The target is a putative NTP pyrophosphohydrolase from Rhizobiaceae: MRGSAANQVGAICFRANPDGILEVLLITTRETHRWTIPKGWPIHGLQPHEVAQREAWEEAGVKGKAKKKPYVYYTYLKRAKNNRSIQCVVEVHLLRVKKVRFTFPECRERVLAWLPPTEASSRVPERELKSLISGLAAKFSSGETGK

The starting design is a 64-residue minibinder: QNVIEVKIVLHFNADGKEKTFEAPVFIDLDDKSEKERQEIIELIARKFKKKYLKKILKKKKKKQ

A model of the two together, with the target as the first chain:
């Protein structure tokens, strides 16, 4: 049963590998091990891009600079405890990676993968997120993300 | 094939203080009813309205 939409904030953490090829970060969900991006609920006192940075750190050990302007939005259906479904709208911020740490708050609960956009898209089950990721290579080739 | 990028344009104007926001949204048309699409749009609109109002209130405090 769907009653109302809920808000989350997510991060597209991006970097160039040594060959200059764009990579983006996927992580697994804790319970169902589905591939997604770092994301979470709004945090009181933090702006959305600051939430994106916090989630990238807590869930993936990524430190970087998130752009303030939202990049895009996508949706997914989140199953709640009482078997209800919640439509979640995710505000996505691009995050340029500065450092990656192997010890971080959720390092024992998450599997991480750094992948080119096409491979990342193929792993993601959510169709809106899949489409959003598959378009990232064109975005970076045009220089629209700002270096 | 039925995921599209929809650009929602939100225009706010209170007391001559105009602001326009663009909100690109990826939506799966096969998985969303008209009601569900409306709910998504309304949630995004509320986020930008809240942001706009905070800017106006913050500006009023500085003027006092």
């Amino acid at each position: 049963m769907r009653g109302s939409a809920a808000n989350q904030v997510g991060a597209i953490c991006f970097r160039a590998n040594p060959d200059g090829i764009l990579e983006v970060l996927l992580i697994t969900t804790r319970e169902t091990h589905r591939w997604t991006i770092p994301k979470g609920w709004p945090i009181h006192g933090l702006q959305p891009h600051e939430v994106a940075q916090r989630e990238a750190w807590e869930e993936a050990g990524v430190k970087g600079k998130a752009k303030k302007k939202p990049y895009v939005y996508y949706t997914y259906l989140k199953r709640a405890k009482n078997n209800r479904s919640i439509q979640c709208v995710v505000e996505v911020h691009l995050l340029r990676v500065k450092k990656v740490r192997f010890t971080f708050p959720e390092c024992r609960e998450r599997v991480l993968a750094w992948l080119p956009p096409t491979e990342a898209s193929s792993r993601v089950p959510e169709r809106e997120l899949k489409s959003l990721i598959s378009g990232l290579a064109a975005k970076f080739s045009s220089g629209e993300t700002g270096k | 094939q039925n995921v599209i990028e929809v650009k929602i344009v939100l225009h706010f104007n209170a007391d001559g203080k105009e602001k326009t926001f663009e909100a690109p949204v990826f939506i799966d048309l096969d998985d969303k009813s008209e009601k569900e699409r409306q709910e998504i749009i309304e949630l995004i609109a509320r986020k930008f309205k809240k942001k706009y109002l905070k800017k106006i209130l913050k500006k009023k405090k500085k003027k006092q």

The site spans a sheet on the target, including V72, Y73, T75, Q87 and V89, and a helix bearing R127, E128, S131 and L132. The binder's second strand pairs with the backbone of target Y73, and its helix lies across the sheet. All structures and outcomes here come from comparing computer predictions of the interface, and none is a measurement. Each design is judged against the parent sequence, meaning the best one so far.

The first swap is A23->K, at a binder strand position that packs on target Y73. Predicted affinity is lower, and the model cannot place the binder reliably. A long, charged side chain may be a poor neighbor for this aromatic ring.

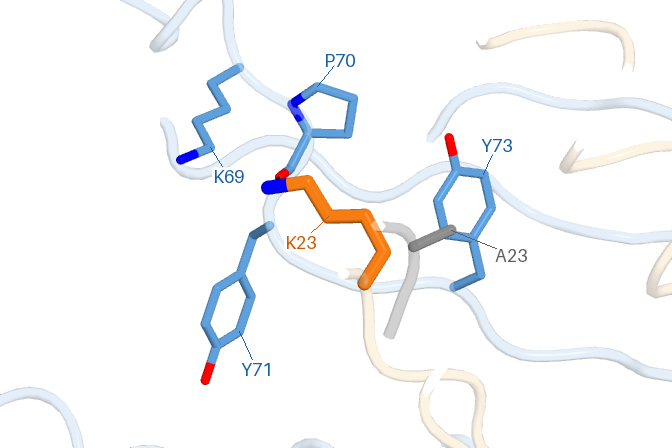
A23->K near target K69, P70, Y71 and Y73, with the old side chain gray, the new one orange and target residues blue. Dashes in these pictures mark polar contacts in a single prediction; the text follows the consensus of the predictions, so the two can differ.

E39->I replaces a glutamate in the binder's helix that only grazes target G3, S4 and A5. Predicted binding is essentially unchanged. Isoleucine settles against G3 and A5, but this loop near the target's N-terminus seems to offer little reward.

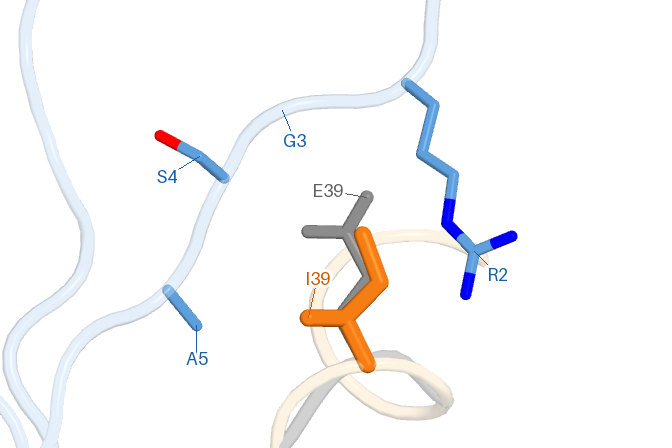
E39->I beside target R2, G3, S4 and A5.

Next comes D28->H + D31->P. Binder D28 forms a salt bridge with target R127 and a backbone hydrogen bond to E128, while D31 just brushes target R2. Predicted binding is much weaker, with no trustworthy pose. Losing the salt bridge could be responsible, as could stiffening the loop with proline.

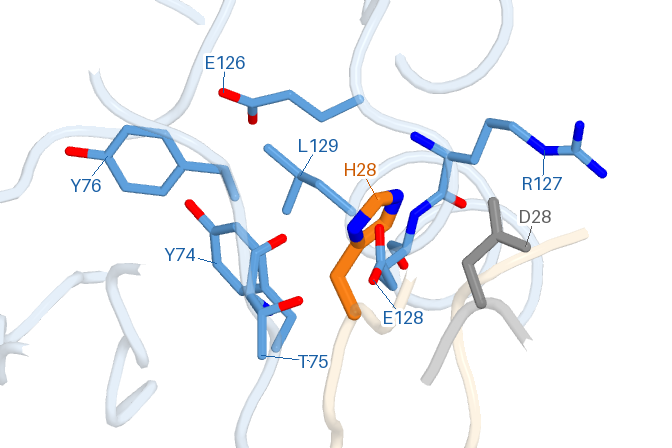
D28->H overlaid on the parent's pose, near target T75, R127 and E128.

K32->I changes a binder loop lysine that hydrogen-bonds to target T75, rests on Q87 and forms a salt bridge with E128. The design ranks far worse. Its pose is uncertain, but isoleucine can supply neither polar interaction, which probably contributes.

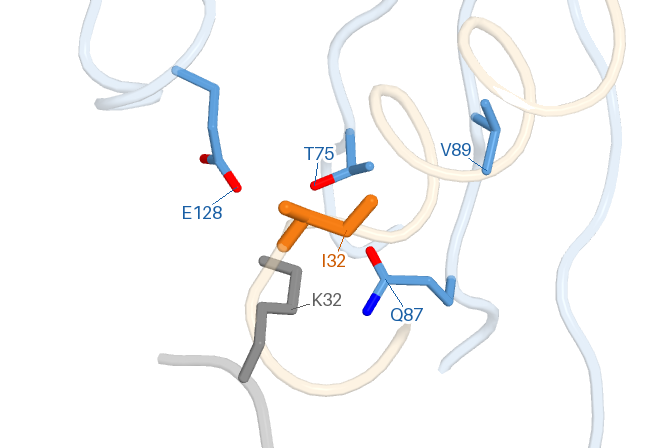
K32->I overlaid on the parent's pose, near target T75, Q87, V89 and E128.

I44->V trims a binder helix residue that sits against target Y73 and V89. The swap is predicted to destabilize the complex. No dependable structure emerges, though the missing carbon may leave this hydrophobic patch underfilled.

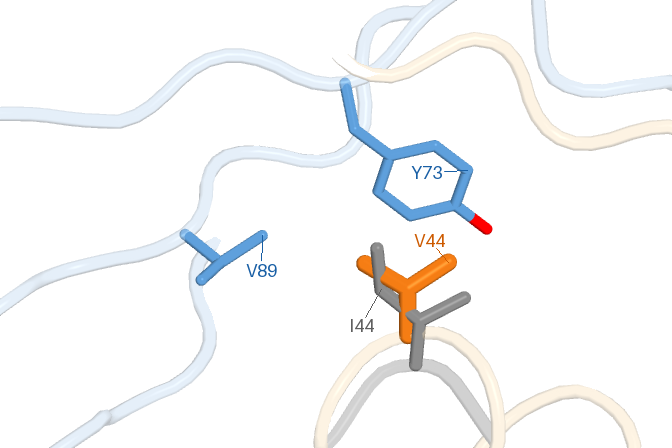
I44->V beside target Y73 and V89.

In the binder's first strand, V3->L alters a residue lying against target R127, E128 and S131. Predicted binding is reduced, and the docking is unclear. Leucine is longer and less inclined to form strands, and either trait might matter.

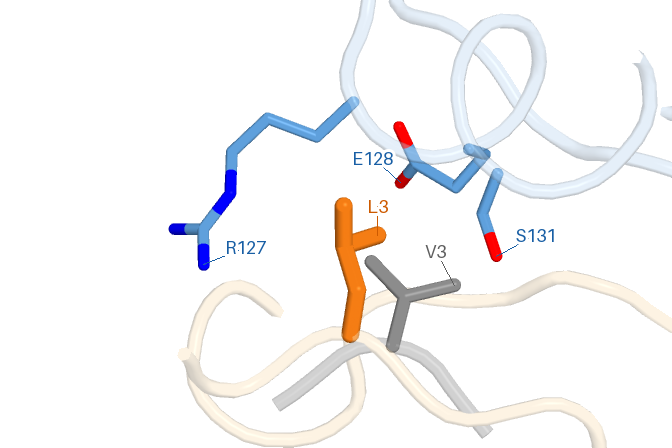
V3->L beside target R127, E128 and S131.

D28->P + E39->K combines swaps at the binder's salt bridge to target R127 and its light contact with target G3, S4 and A5. Predicted affinity is far lower, with no convincing placement. Proline lacks both a negative charge and a backbone NH, making it a plausible culprit, but the lysine's share is unknown.

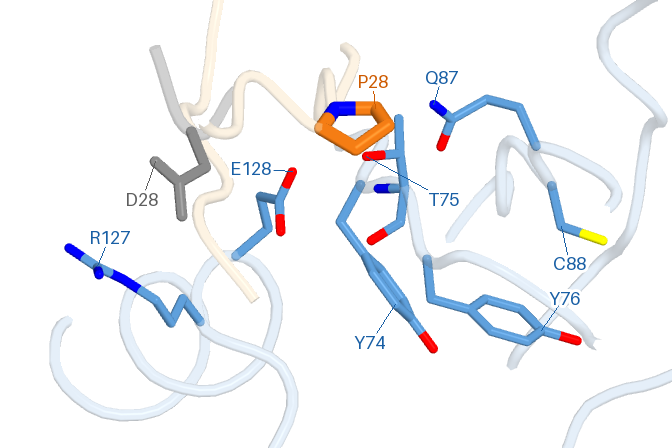
D28->P overlaid on the parent's pose, near target T75, R127 and E128.

I27->L reshapes a binder strand residue that hardly reaches target E128. Predicted binding is improved, so this becomes the parent sequence. Leucine only skims target T75 and E128. Binder D28 is no longer close to the like charge of E128, which may help, but the contacts offer no firm explanation.

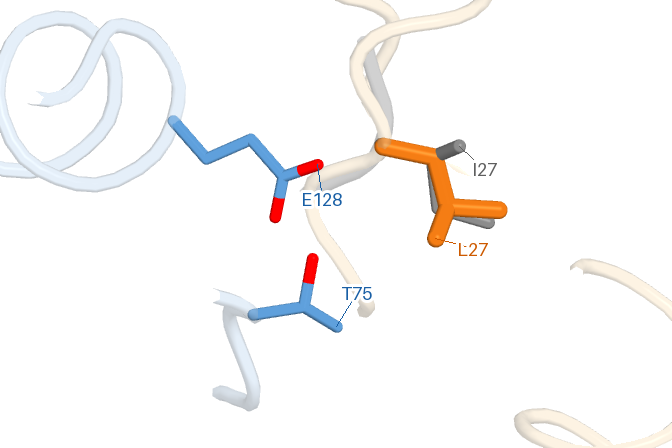
I27->L beside target T75 and E128.

L27->N + D28->Y replaces that lightly touching leucine along with the binder aspartate paired to target R127. The design ranks much worse and has no reliable pose. Every design lacking D28 has fallen sharply, which suggests the aspartate matters, although each also carried a second swap.

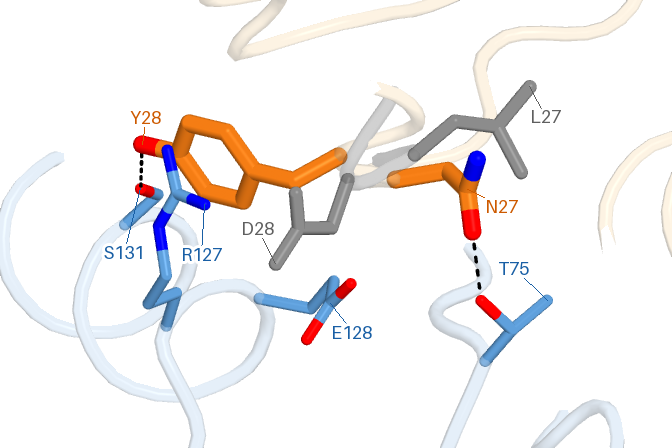
L27->N + D28->Y near target T75, R127, E128 and S131.

In I44->L + F48->N, both original binder residues press on target Y73, and I44 also meets V89. Predicted binding is weaker, and the arrangement of the complex is in doubt. Leucine's different branching or the loss of the aromatic ring could each loosen the hydrophobic packing.

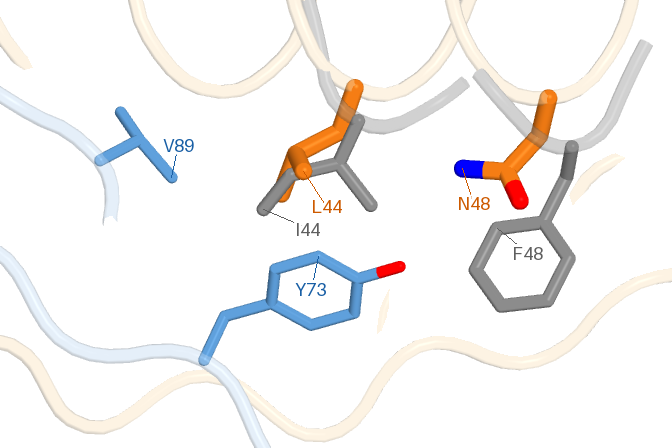
I44->L + F48->N near target Y73 and V89.

K51->Y falls farther along the binder's helix, where lysine has no consistent target contact. The design ranks about level with the parent sequence and is not kept. Tyrosine hydrogen-bonds to the backbone of target K68 and lies on K69 and P70. Losses elsewhere may offset this, including binder K47's hydrogen bond to target N7 and binder F48's packing on target Y73.

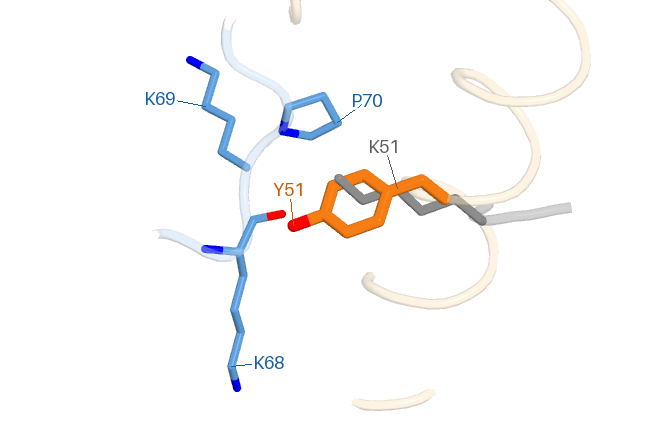
K51->Y beside target K68, K69 and P70.

A23->V returns to the binder alanine resting on target Y73. Predicted affinity is higher, and valine joins the parent sequence. It touches the same ring, probably with more nonpolar surface, and its branched shape suits a strand. Alongside the lysine result, this suggests a preference for a compact hydrophobic residue.

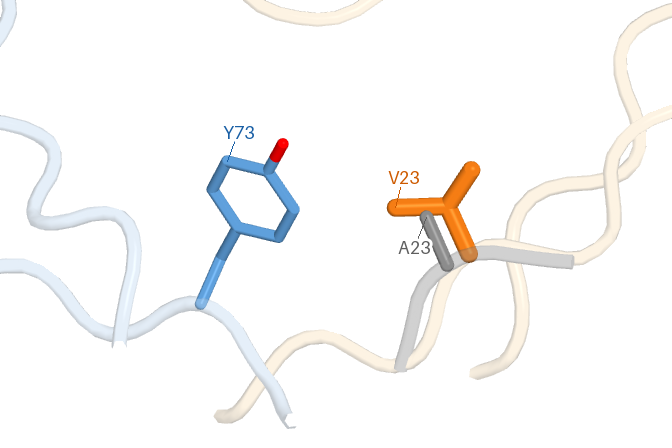
A23->V beside target Y73.

K32->H swaps the binder lysine that bonds to target T75 and E128. Predicted binding is greatly reduced. Histidine makes only glancing contact with T75 and loses the salt bridge. Binder D28 and D31 now sit near the negative charge of target E128, likely adding repulsion.

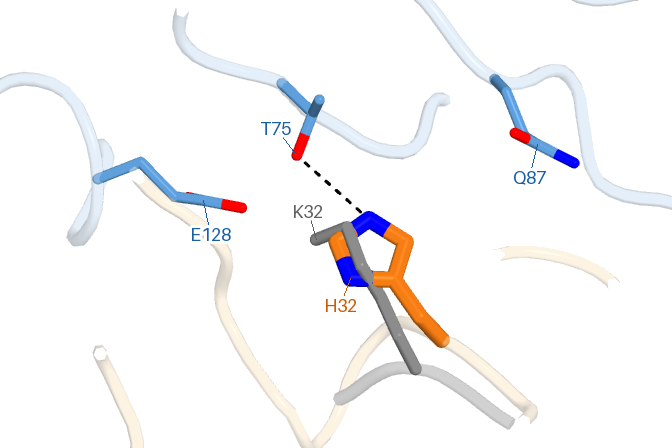
K32->H near target T75, Q87 and E128.

P24->A removes a binder proline that packs on target V72 and shares a backbone hydrogen bond with Y73. This design ranks worse. The backbone bond survives, but alanine loses V72, and binder I40 and L43 come away from target V89. The proline ring may both fill space and help seat the binder.

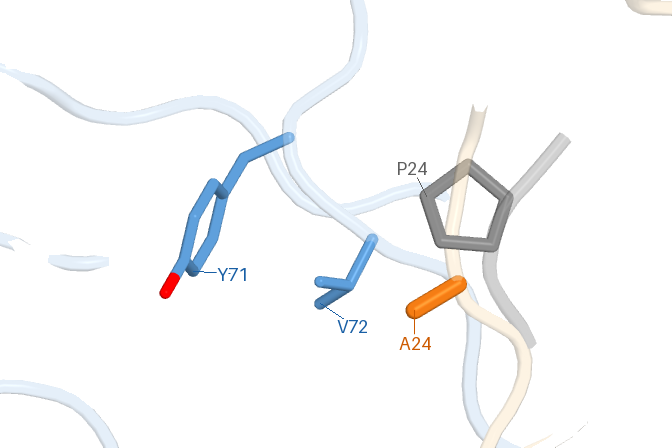
P24->A beside target Y71 and V72.

F26->I changes a binder strand residue that contacts target V72, S131 and L132 and pairs with the backbone of Y73. The swap is predicted to stabilize the complex and is carried forward. Isoleucine keeps V72, L132 and the backbone bond, while trading S131 for E128. A smaller, branched side chain may fit better between the target's strand and helix.

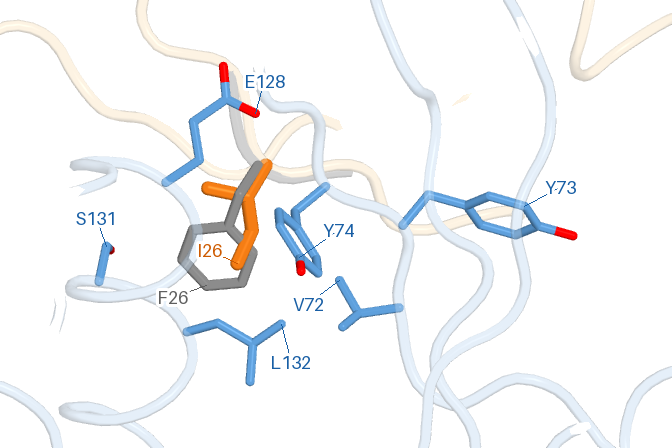
F26->I among target V72, Y73, E128, S131 and L132.

K32->R puts arginine in place of the binder lysine linked to target T75 and E128. Predicted affinity is much lower. Yet arginine retains both the hydrogen bond and the salt bridge, and adds a hydrogen bond to target Q87 and packing on L77. These contacts do not explain the drop, and positive charge alone appears insufficient.

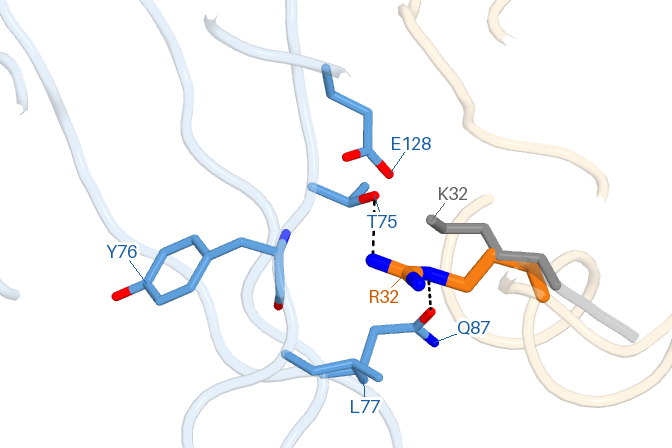
K32->R near target T75, L77, Q87 and E128.

With K32->Y, an aromatic ring replaces the same binder link to target T75 and E128. Predicted binding is far weaker. Tyrosine hydrogen-bonds to T75 and packs on T75 and Q87, but the salt bridge is gone and binder L43 leaves target A6 and V89. Taken together, the swaps at this position suggest that it needs lysine's slim shape as well as its charge.

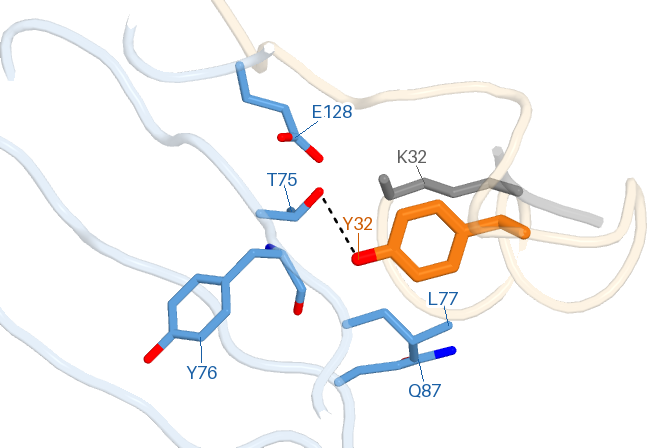
K32->Y near target T75, L77, Q87 and E128.

K47->L + K51->Y changes two lysines in the binder's helix. K47 hydrogen-bonds to target N7 and forms a salt bridge with E91, while K51 has no lasting partner. Predicted binding is stronger, and both swaps are kept. Leucine gives up the polar bonds to pack on target N7 and Y73, and tyrosine lies along K68, K69 and P70. Broader nonpolar contact may outweigh the lost salt bridge. K51->Y alone was neutral in an earlier parent sequence, but leucine was never tried alone, so the credit stays with the pair.

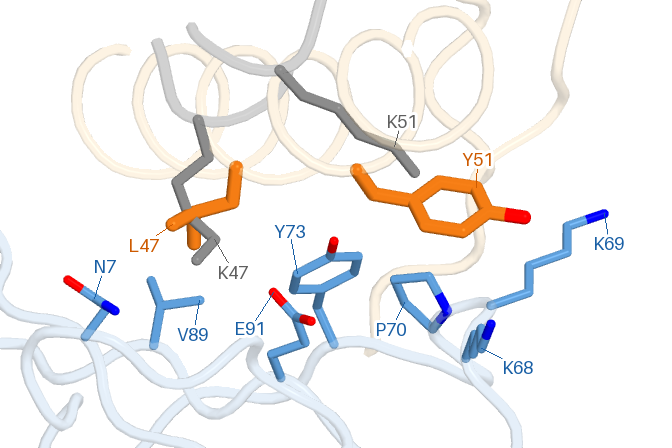
K47->L + K51->Y near target N7, K68, K69, P70, Y73 and E91.

The best design overall carries A23->V + F26->I + I27->L + K47->L + K51->Y. It ranks far better than the start and has a confidently predicted interface.

Its sequence is: QNVIEVKIVLHFNADGKEKTFEVPVILDLDDKSEKERQEIIELIARLFKKYYLKKILKKKKKKQ

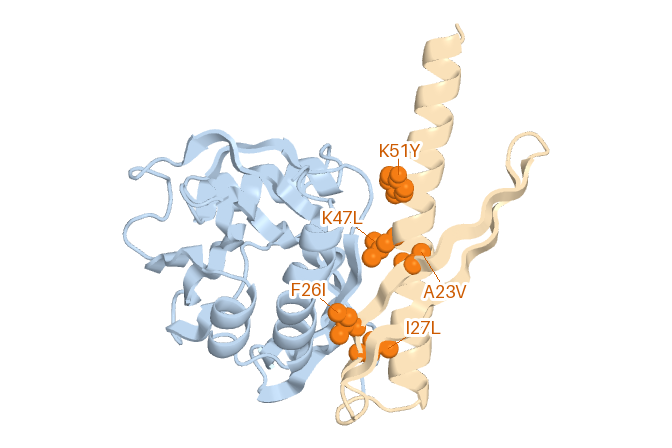
The final complex, with the target pale blue, the binder pale orange and side chains that differ from the start as orange spheres.

For this target, the predictions favor a binder strand paired with the backbone of Y73 and a closely fitted hydrophobic surface over target V72, Y73, V89 and L132. On the strand, that means valine at 23, proline at 24 and isoleucine at 26, with leucine preferred at 27 for unclear reasons. On the helix, they favor isoleucine at 44 and the combination of leucine at 47 with tyrosine at 51, which extends the interface to the target's K68 to P70 loop. Binder position 39 looks more forgiving.

Beside this surface, the predictions favor specific charges. Binder position 32 wants lysine, reaching target T75 and E128, and even arginine is a poor substitute. Aspartate at 28, facing target R127, is worth keeping, though that evidence comes from paired swaps. The other changes to avoid are lysine at binder position 23, leucine at 3, smaller side chains at 24 or 44, and leucine at 44 together with asparagine at 48.